The binder covers a mostly helical surface of acyl carrier protein from Cyanophyceae, formed by the N-terminal stretch, the end of a central helix with its following loop, and the C-terminal helix. The binder is a nanobody, and its residues are numbered sequentially rather than by an antibody scheme.

Target sequence: MVMDALKDILVDLGIPEQEITETALLRKDLQLDSTETVDISLGLKRRFGVNVKLESRKDMTLKDVCEMVNSAIAATATAT

Starting nanobody: QVQLQESGGGLVQPGSSLRLSCAASGFTLDVLVDHWVRQAPGKGPEWVSIISGDGGFTNYATSVKGRFSISRDNPSKTLYLQMNSLRPEDSAVYYCARVYDDWDDDDDLGSVVLYRGQGTQVTVSS

This is the structural model for those sequences.
């Protein structure tokens, strides 16, 4: 599951595991900055082979991130 | 150029096992990730399994976890998907995809280059 990988990435960044929930917001709840969101995107790239951009004007939940990754994997795999 | 060739599909009964293979030919660069994805008629594509280039990370879709196993033979660059306890809902065309990092990108995130095979049909029917 994408969420398991995302937890590992966030723990590596120093986020306490108890704060890592599907409803947690990247900026408001996890207080991630732009450098940290790029690090998350790179971690996802290394694990799933997708580029997801997390620097959005609107805050995103971890569930939203997982949905972006799942959609990106599916879309990438159908390309020729 | 990289060429991917899937094999091992077929018509089987429910509860059967199949082993899919994906052989690569052409140049051998460091693989970022390999995927298995599937697409059934009338449905969107569904990713099935993923293995990272160094083999340190594997992941499965919830629908196949515990029944399917991804592996790769690093010397031959051959990707495998072992499918056990097959069900009629597993019927689909299965594609392997191999993803490489695109070094021409000018930011830290980069971009990717993907190669995909032609697919192999798996049909699970009584």
């Amino acid at each position: 599951m994408v969420m398991d990988a995302l937890k590992d990435i966030l723990v590596d960044l120093g986020i306490p595991e108890q704060e890592i929930t599907e409803t947690a917001l990247l900026r408001k709840d996890l207080q991630l900055d732009s450098t940290e969101t790029v690090d998350i995107s790179l971690g996802l790239k290394r694990r799933f082979g997708v580029n997801v951009k997390l620097e959005s004007r609107k805050d995103m939940t971890l569930k939203d991130v997982c949905e972006m990754v799942n959609s990106a994997i599916a879309a990438t795999a159908t390309a020729t | 150029q990289v060429q991917l060739q899937e094999s091992g599909g077929g018509l089987v009964q429910p509860g059967s096992s199949l082993r899919l293979s994906c052989a690569a030919s052409g140049f051998t660069l460091d693989v970022l990730v390999d995927h298995w994805v599937r697409q059934a008629p009338g449905k969107g594509p569904e990713w099935v399994s993923i293995i990272s280039g160094d083999g340190g990370f594997t992941n499965y879709a919830t629908s196949v976890k515990g029944r399917f196993s991804i592996s790769r033979d690093n010397p031959s660059k051959t990707l495998y998907l072992q499918m056990n306890s097959l069900r009629p809902e597993d019927s689909a065309v299965y594609y392997c995809a191999r993803v490489y990092d695109d070094w021409d990108d000018d930011d830290d995130l980069g971009s990717v280059v993907l190669y995909r095979g032609q697919g192999t049909q798996v049909t699970v029917s009584s």

All structures and binding changes here are computed predictions, not measurements. Each mutant is built on and compared with the template, meaning the best design so far. Substitutions are always in the nanobody.

Problem 1. V99N puts a polar amide in CDR3, where Val99 rests against target Gly49. What is the expected effect on binding?

Solution. It is expected to diminish binding, so the template stays. The mutant has no reliable pose, but an amide plausibly suits this spot less well because it is costly to shield from water.

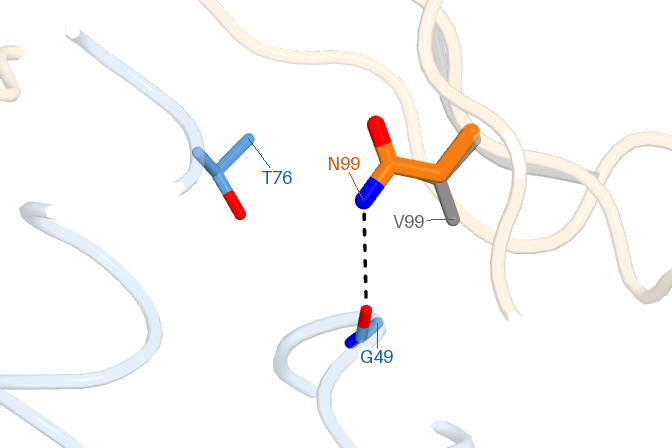
V99N beside target Gly49 and Thr76, with the old side chain gray, the new one orange and target residues blue. Only one of the repeated predictions is pictured each time, with dashes for its possible hydrogen bonds; the text goes by what most predictions agree on, which may be fewer bonds.

Problem 2. Ser52 in CDR2 only grazes target Arg46. Could S52Y give the binder a tighter hold?

Solution. No, a looser hold is predicted, and serine stays. The mutant cannot be placed with confidence, perhaps because there is too little room for a ring.

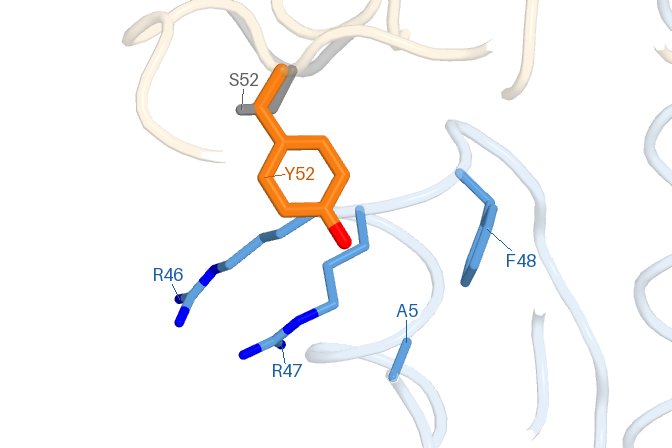
S52Y, overlaid on the template's pose, with target Ala5, Arg46, Arg47 and Phe48.

Problem 3. In CDR3, Gly110 makes a backbone hydrogen bond to target Asn51, and Leu114 lies against target Thr76. Is the G110S, L114A mutant an improvement over the template?

Solution. Yes, it is a predicted improvement and becomes the template. Both new residues touch the target only lightly. Binder Leu109 switches its backbone hydrogen bond from target Lys45 to Asn51, and binder Leu32 meets target Gly49. These contacts do not clearly explain the gain.

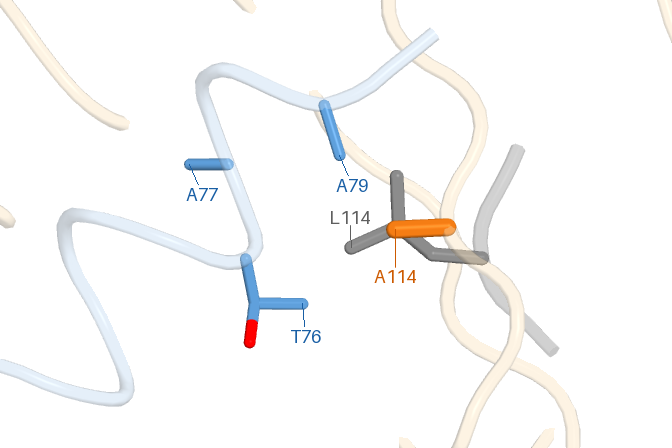
L114A with target Thr76, Ala77 and Ala79.

Problem 4. Gly56 in CDR2 has no steady contact, Val112 in CDR3 skims target Lys45, Gly49, Asn51 and Thr76, and Ala114 brushes the target's C-terminal end. What affinity change is expected for G56R, V112L and A114L together?

Solution. An increase is expected, and all three carry forward. Leu112 fits against target Lys45, Gly49, Val50 and Asn51, and Leu114 against Thr76 and Ala77, while Arg56 has no steady partner. The pose shifts, with framework Trp47 trading its hydrogen bond to target Asn70 for contact with Ala74 and Ala77. Fuller nonpolar packing may help, though no substitution is isolated.

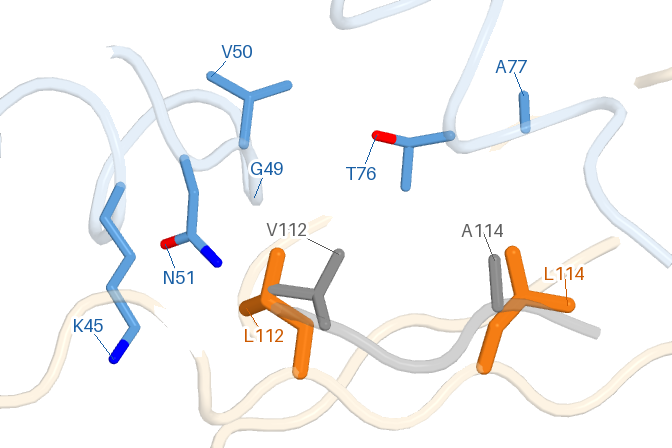
V112L and A114L with target Lys45, Gly49, Val50, Asn51, Thr76 and Ala77.

Problem 5. Asp101 in CDR3 forms a salt bridge with target Lys45. How is D101I expected to affect binding?

Solution. It is expected to diminish binding greatly, and the template stays. No dependable pose emerges. With this template's surrounding residues, isoleucine apparently cannot make up for the lost charge pair.

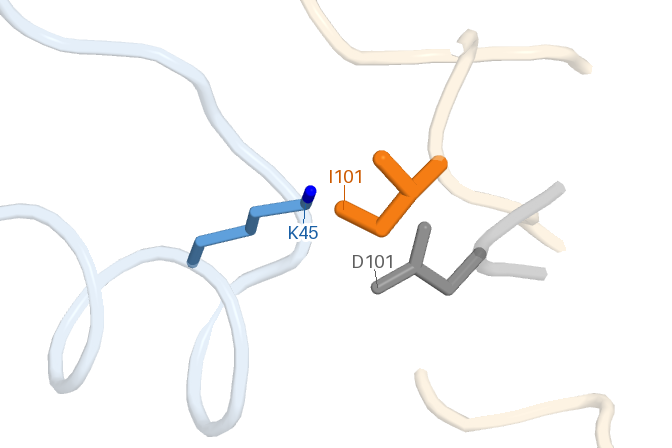
D101I, overlaid on the template's pose, with target Lys45.

Problem 6. Leu32 in CDR1 contacts target Gly49, Phe57 in CDR2 lies against target Phe48, and Val99 grazes target Gly49 and Thr76. Could L32I, F57E and V99N tighten the hold?

Solution. No, the predicted hold is far looser, with no settled pose, and none is kept. V99N was already unfavorable alone, and exchanging an aromatic ring for a carboxylate beside target Phe48 may add to the cost.

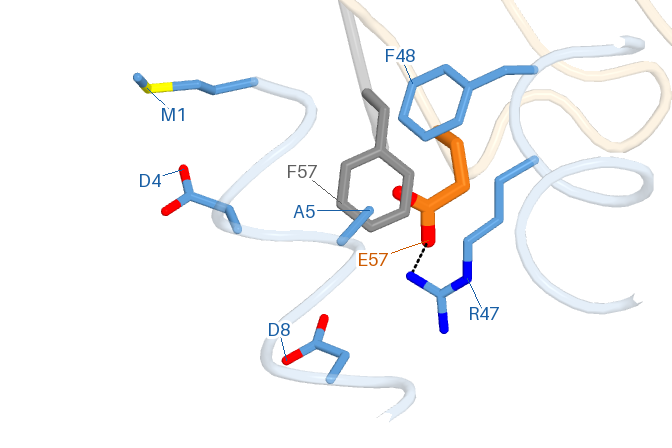
F57E with target Asp4, Ala5, Asp8, Arg47 and Phe48.

Problem 7. L32Y puts a larger, aromatic side chain where Leu32 meets target Gly49. Does this mutant improve on the template?

Solution. Yes, it is a computed improvement and becomes the template. Tyr32 itself has no steady contact, but CDR2 gains some: Ser52 meets target Arg47, Phe57 reaches target Asp8, and Thr58 hydrogen-bonds to target Met1, backbone to backbone. Binder Asp108 loses its backbone bond to target Lys45, and Leu114 its packing with Thr76. The benefit seems indirect, perhaps through how the loops sit.

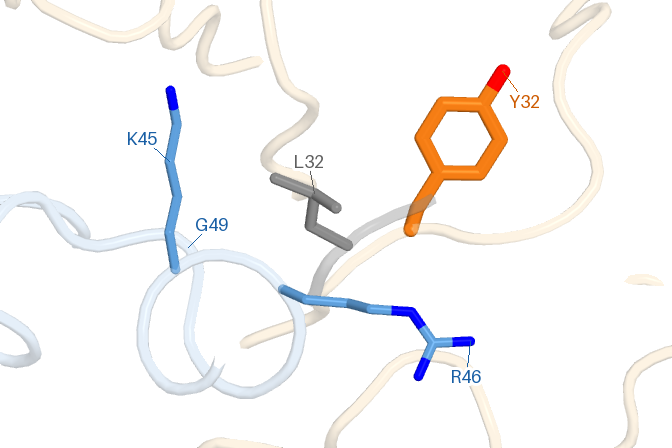
L32Y with target Lys45, Arg46 and Gly49.

Problem 8. Arg56 now forms a salt bridge with target Asp8, Val99 contacts target Gly49 and Thr76, and Ser111 in CDR3 brushes target Lys45. What affinity change is expected for R56D, V99S and S111E?

Solution. A large decrease is expected, so the template stays. The pose is uncertain. Placing an acid near target Asp8 could turn attraction into repulsion, although the other substitutions may contribute.

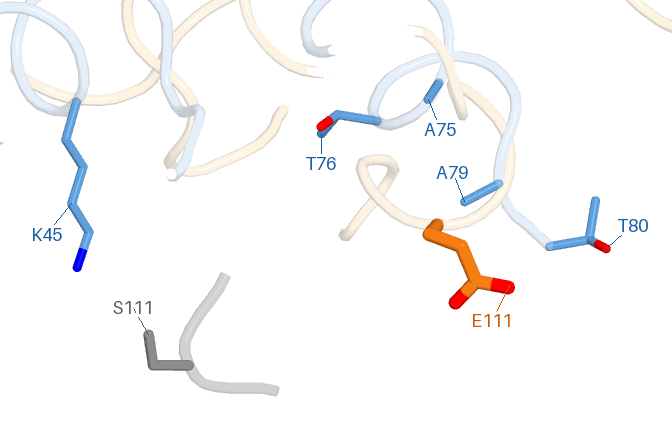
S111E, overlaid on the template's pose, with target Lys45, Ala75, Thr76, Ala79 and Thr80.

Problem 9. Val33 in CDR1 sits against target Phe48. What effect should V33Y have on binding?

Solution. It is expected to diminish binding sharply, and valine stays. No reliable pose is found. Tyrosine is probably too bulky for the space that valine fills.

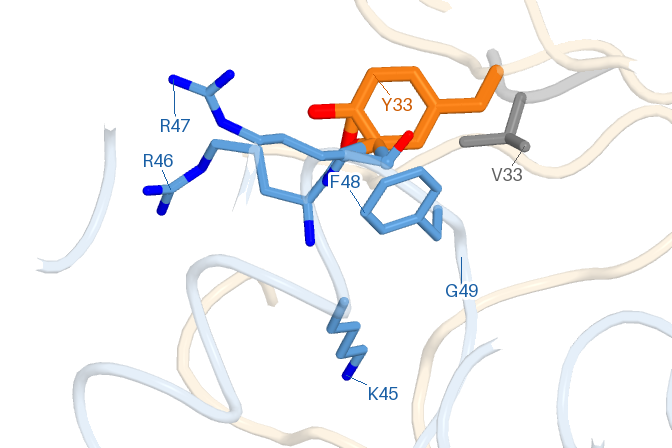
V33Y with target Lys45, Arg46, Arg47, Phe48 and Gly49.

Problem 10. Val31 in CDR1 has no steady contact, Asp101 touches and pairs its charge with target Lys45, and Leu112 lies against target Lys45, Gly49 and Val50. Could V31D, D101I and L112I give a tighter hold?

Solution. Yes, a far tighter hold is predicted, and this becomes the template. Ile101, Ile112 and now Trp103 gather around target Lys45, plausibly using its long hydrocarbon stem. Ile112 also contacts target Val50, Leu114 gains contact with target Ala77, and Asp31 has no steady partner. Since D101I alone fared badly, its effect seems to depend on context, whether the accompanying substitutions or Tyr32.

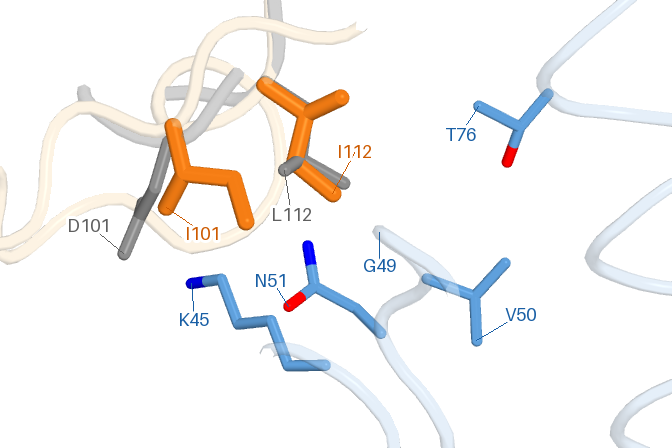
L112I and D101I with target Lys45, Gly49, Val50, Asn51 and Thr76.

Problem 11. Thr58 shares a backbone hydrogen bond with target Met1. In CDR3, Trp103 covers target Lys45 and Arg46, and Ile112 contacts Lys45 and Val50. Is the T58L, W103Q, I112Q mutant an improvement?

Solution. No, it is a large predicted step backward and is dropped. Leu58 keeps the backbone bond, but both glutamines make only glancing contact, and binder Phe57 loses target Asp4 and Asp8. Less nonpolar cover around target Lys45 is a likely cause.

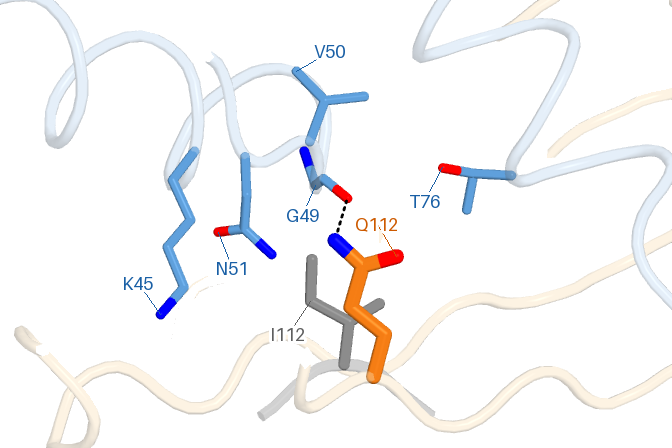
I112Q with target Lys45, Gly49, Val50, Asn51 and Thr76.

Problem 12. Phe57 spans target Asp4, Ala5, Asp8, Arg47 and Phe48, while Val99 just reaches target Gly49. What affinity change is expected for F57L with V99T?

Solution. A large decrease is expected, and neither is kept. Leu57 retains only target Ala5 and Arg47, Thr99 grazes target Thr76, and binder Arg56 loses its salt bridge. Leucine may be unable to replace the ring's broad face, though V99T could share the blame.

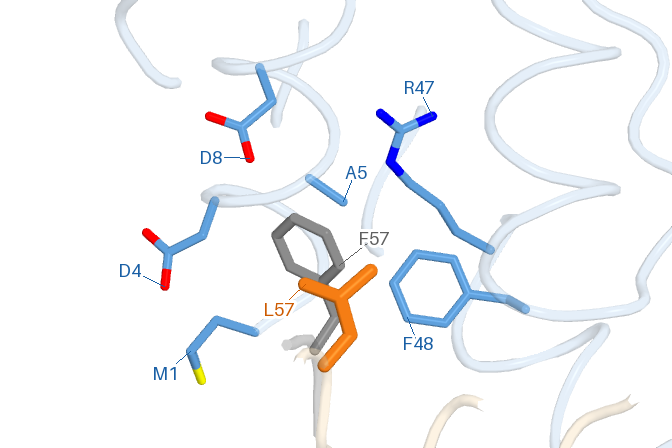
F57L with target Asp4, Ala5, Asp8, Arg47 and Phe48.

Problem 13. Ile101 rests on target Lys45, and Leu114 on target Ala77. What is the expected effect of I101L with L114F?

Solution. They are expected to diminish binding greatly, so the template stays. Leu101 contacts target Arg46 instead of Lys45, and Phe114 meets target Thr76 and Ala77. Both remain nonpolar, which suggests that shape matters at one or both sites.

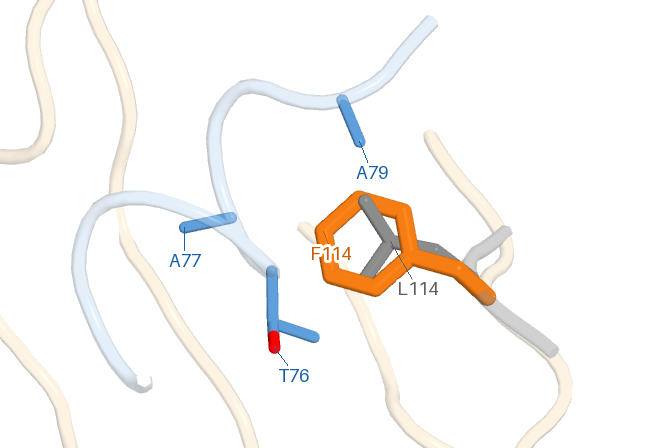
L114F with target Thr76, Ala77 and Ala79.

Problem 14. Phe57 links the target's first helix with Arg47 and Phe48, Asn59 in CDR2 hydrogen-bonds to target Asn70, and Asp108 in CDR3 makes a backbone hydrogen bond to target Asn51. Could F57Y, N59R and D108E tighten the hold?

Solution. No, the modelled hold is far looser, and none carries forward. Every side chain grows, so crowding is possible, but without a trustworthy pose the cause is unclear.

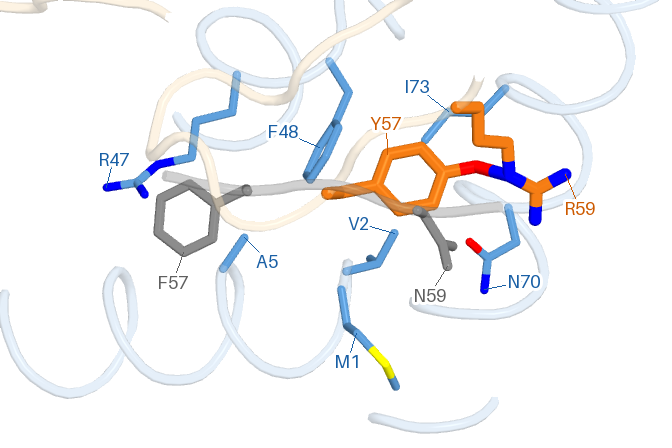
F57Y and N59R with target Met1, Ala5, Arg47, Phe48, Asn70 and Ile73.

Problem 15. Arg56 pairs with target Asp8, and Ile101 lies against target Lys45. Does restoring the starting residues with R56G and I101D improve on the template?

Solution. No, it is a large computed step backward, with an uncertain pose, and the template stays. Glycine cannot form the salt bridge, and aspartate may fit poorly among the nonpolar groups now around target Lys45. Their effects cannot be separated.

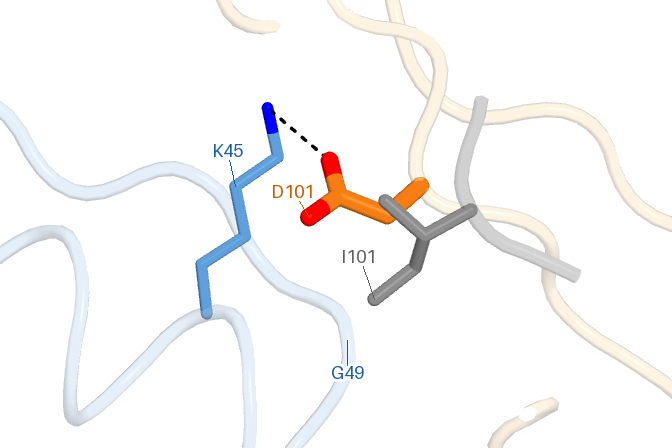
I101D with target Lys45 and Gly49.

Problem 16. Phe57 covers the patch around target Ala5 and Phe48, while Trp103 and Ile112 both contact target Lys45. What affinity change is expected for F57M, W103D and I112A?

Solution. A large decrease is expected, and the mutant is set aside. It has no dependable pose. Removing two rings and shortening isoleucine probably sacrifices packing in both CDR2 and CDR3.

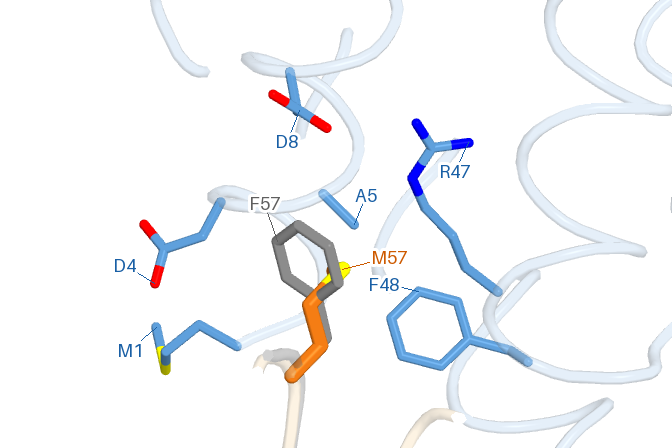
F57M, overlaid on the template's pose, with target Asp4, Ala5, Asp8, Arg47 and Phe48.

Problem 17. Val33 touches target Phe48, Arg56 pairs with target Asp8, and Ile101 contacts target Lys45. How are V33P, R56I and I101Y expected to affect binding?

Solution. They are expected to diminish it greatly, so the template stays. Pro33 still meets target Phe48, and Tyr101 contacts target Lys45 and Gly49, hydrogen-bonding to the lysine's backbone. However, Ile56 has no steady partner and Ile112 loses target Val50. These losses may outweigh the new bond.

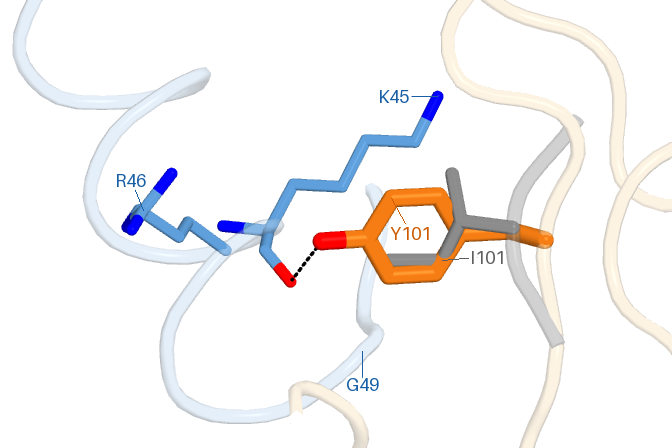
I101Y with target Lys45, Arg46 and Gly49.

The best design is the mutant from Problem 10, which is predicted to bind far better than the start. It differs from the start by V31D, L32Y, G56R, D101I, G110S and V112I.

Final nanobody: QVQLQESGGGLVQPGSSLRLSCAASGFTLDDYVDHWVRQAPGKGPEWVSIISGDGRFTNYATSVKGRFSISRDNPSKTLYLQMNSLRPEDSAVYYCARVYIDWDDDDDLSSIVLYRGQGTQVTVSS

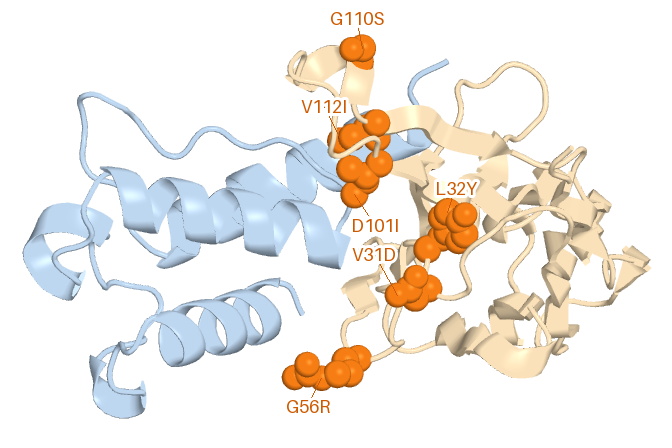
The final complex, with the target pale blue, the binder pale orange and side chains that differ from the start as orange spheres.

The predictions favor a binder that surrounds target Lys45 with well-fitted nonpolar side chains, here Ile101, Trp103 and Ile112. Isoleucine at 101 is favored only in this later setting, having scored poorly as a lone replacement for the salt-bridging aspartate. In CDR2, they favor the Phe57 ring between the target's first helix and Phe48, with positive Arg56 opposite target Asp8. Tyr32 appears to help indirectly. Framework Val37, Pro45 and Trp47, together with Leu114, supply nonpolar cover for the target's C-terminal helix, although those framework positions were never varied.

Single substitutions argue against bulky tyrosine at binder positions 33 and 52 and against polar asparagine at 99. Combined substitutions suggest, less certainly, avoiding the loss of positive charge at 56, replacements for Phe57, polar residues at 103 or 112, and reshaping the side chains at 101 and 114.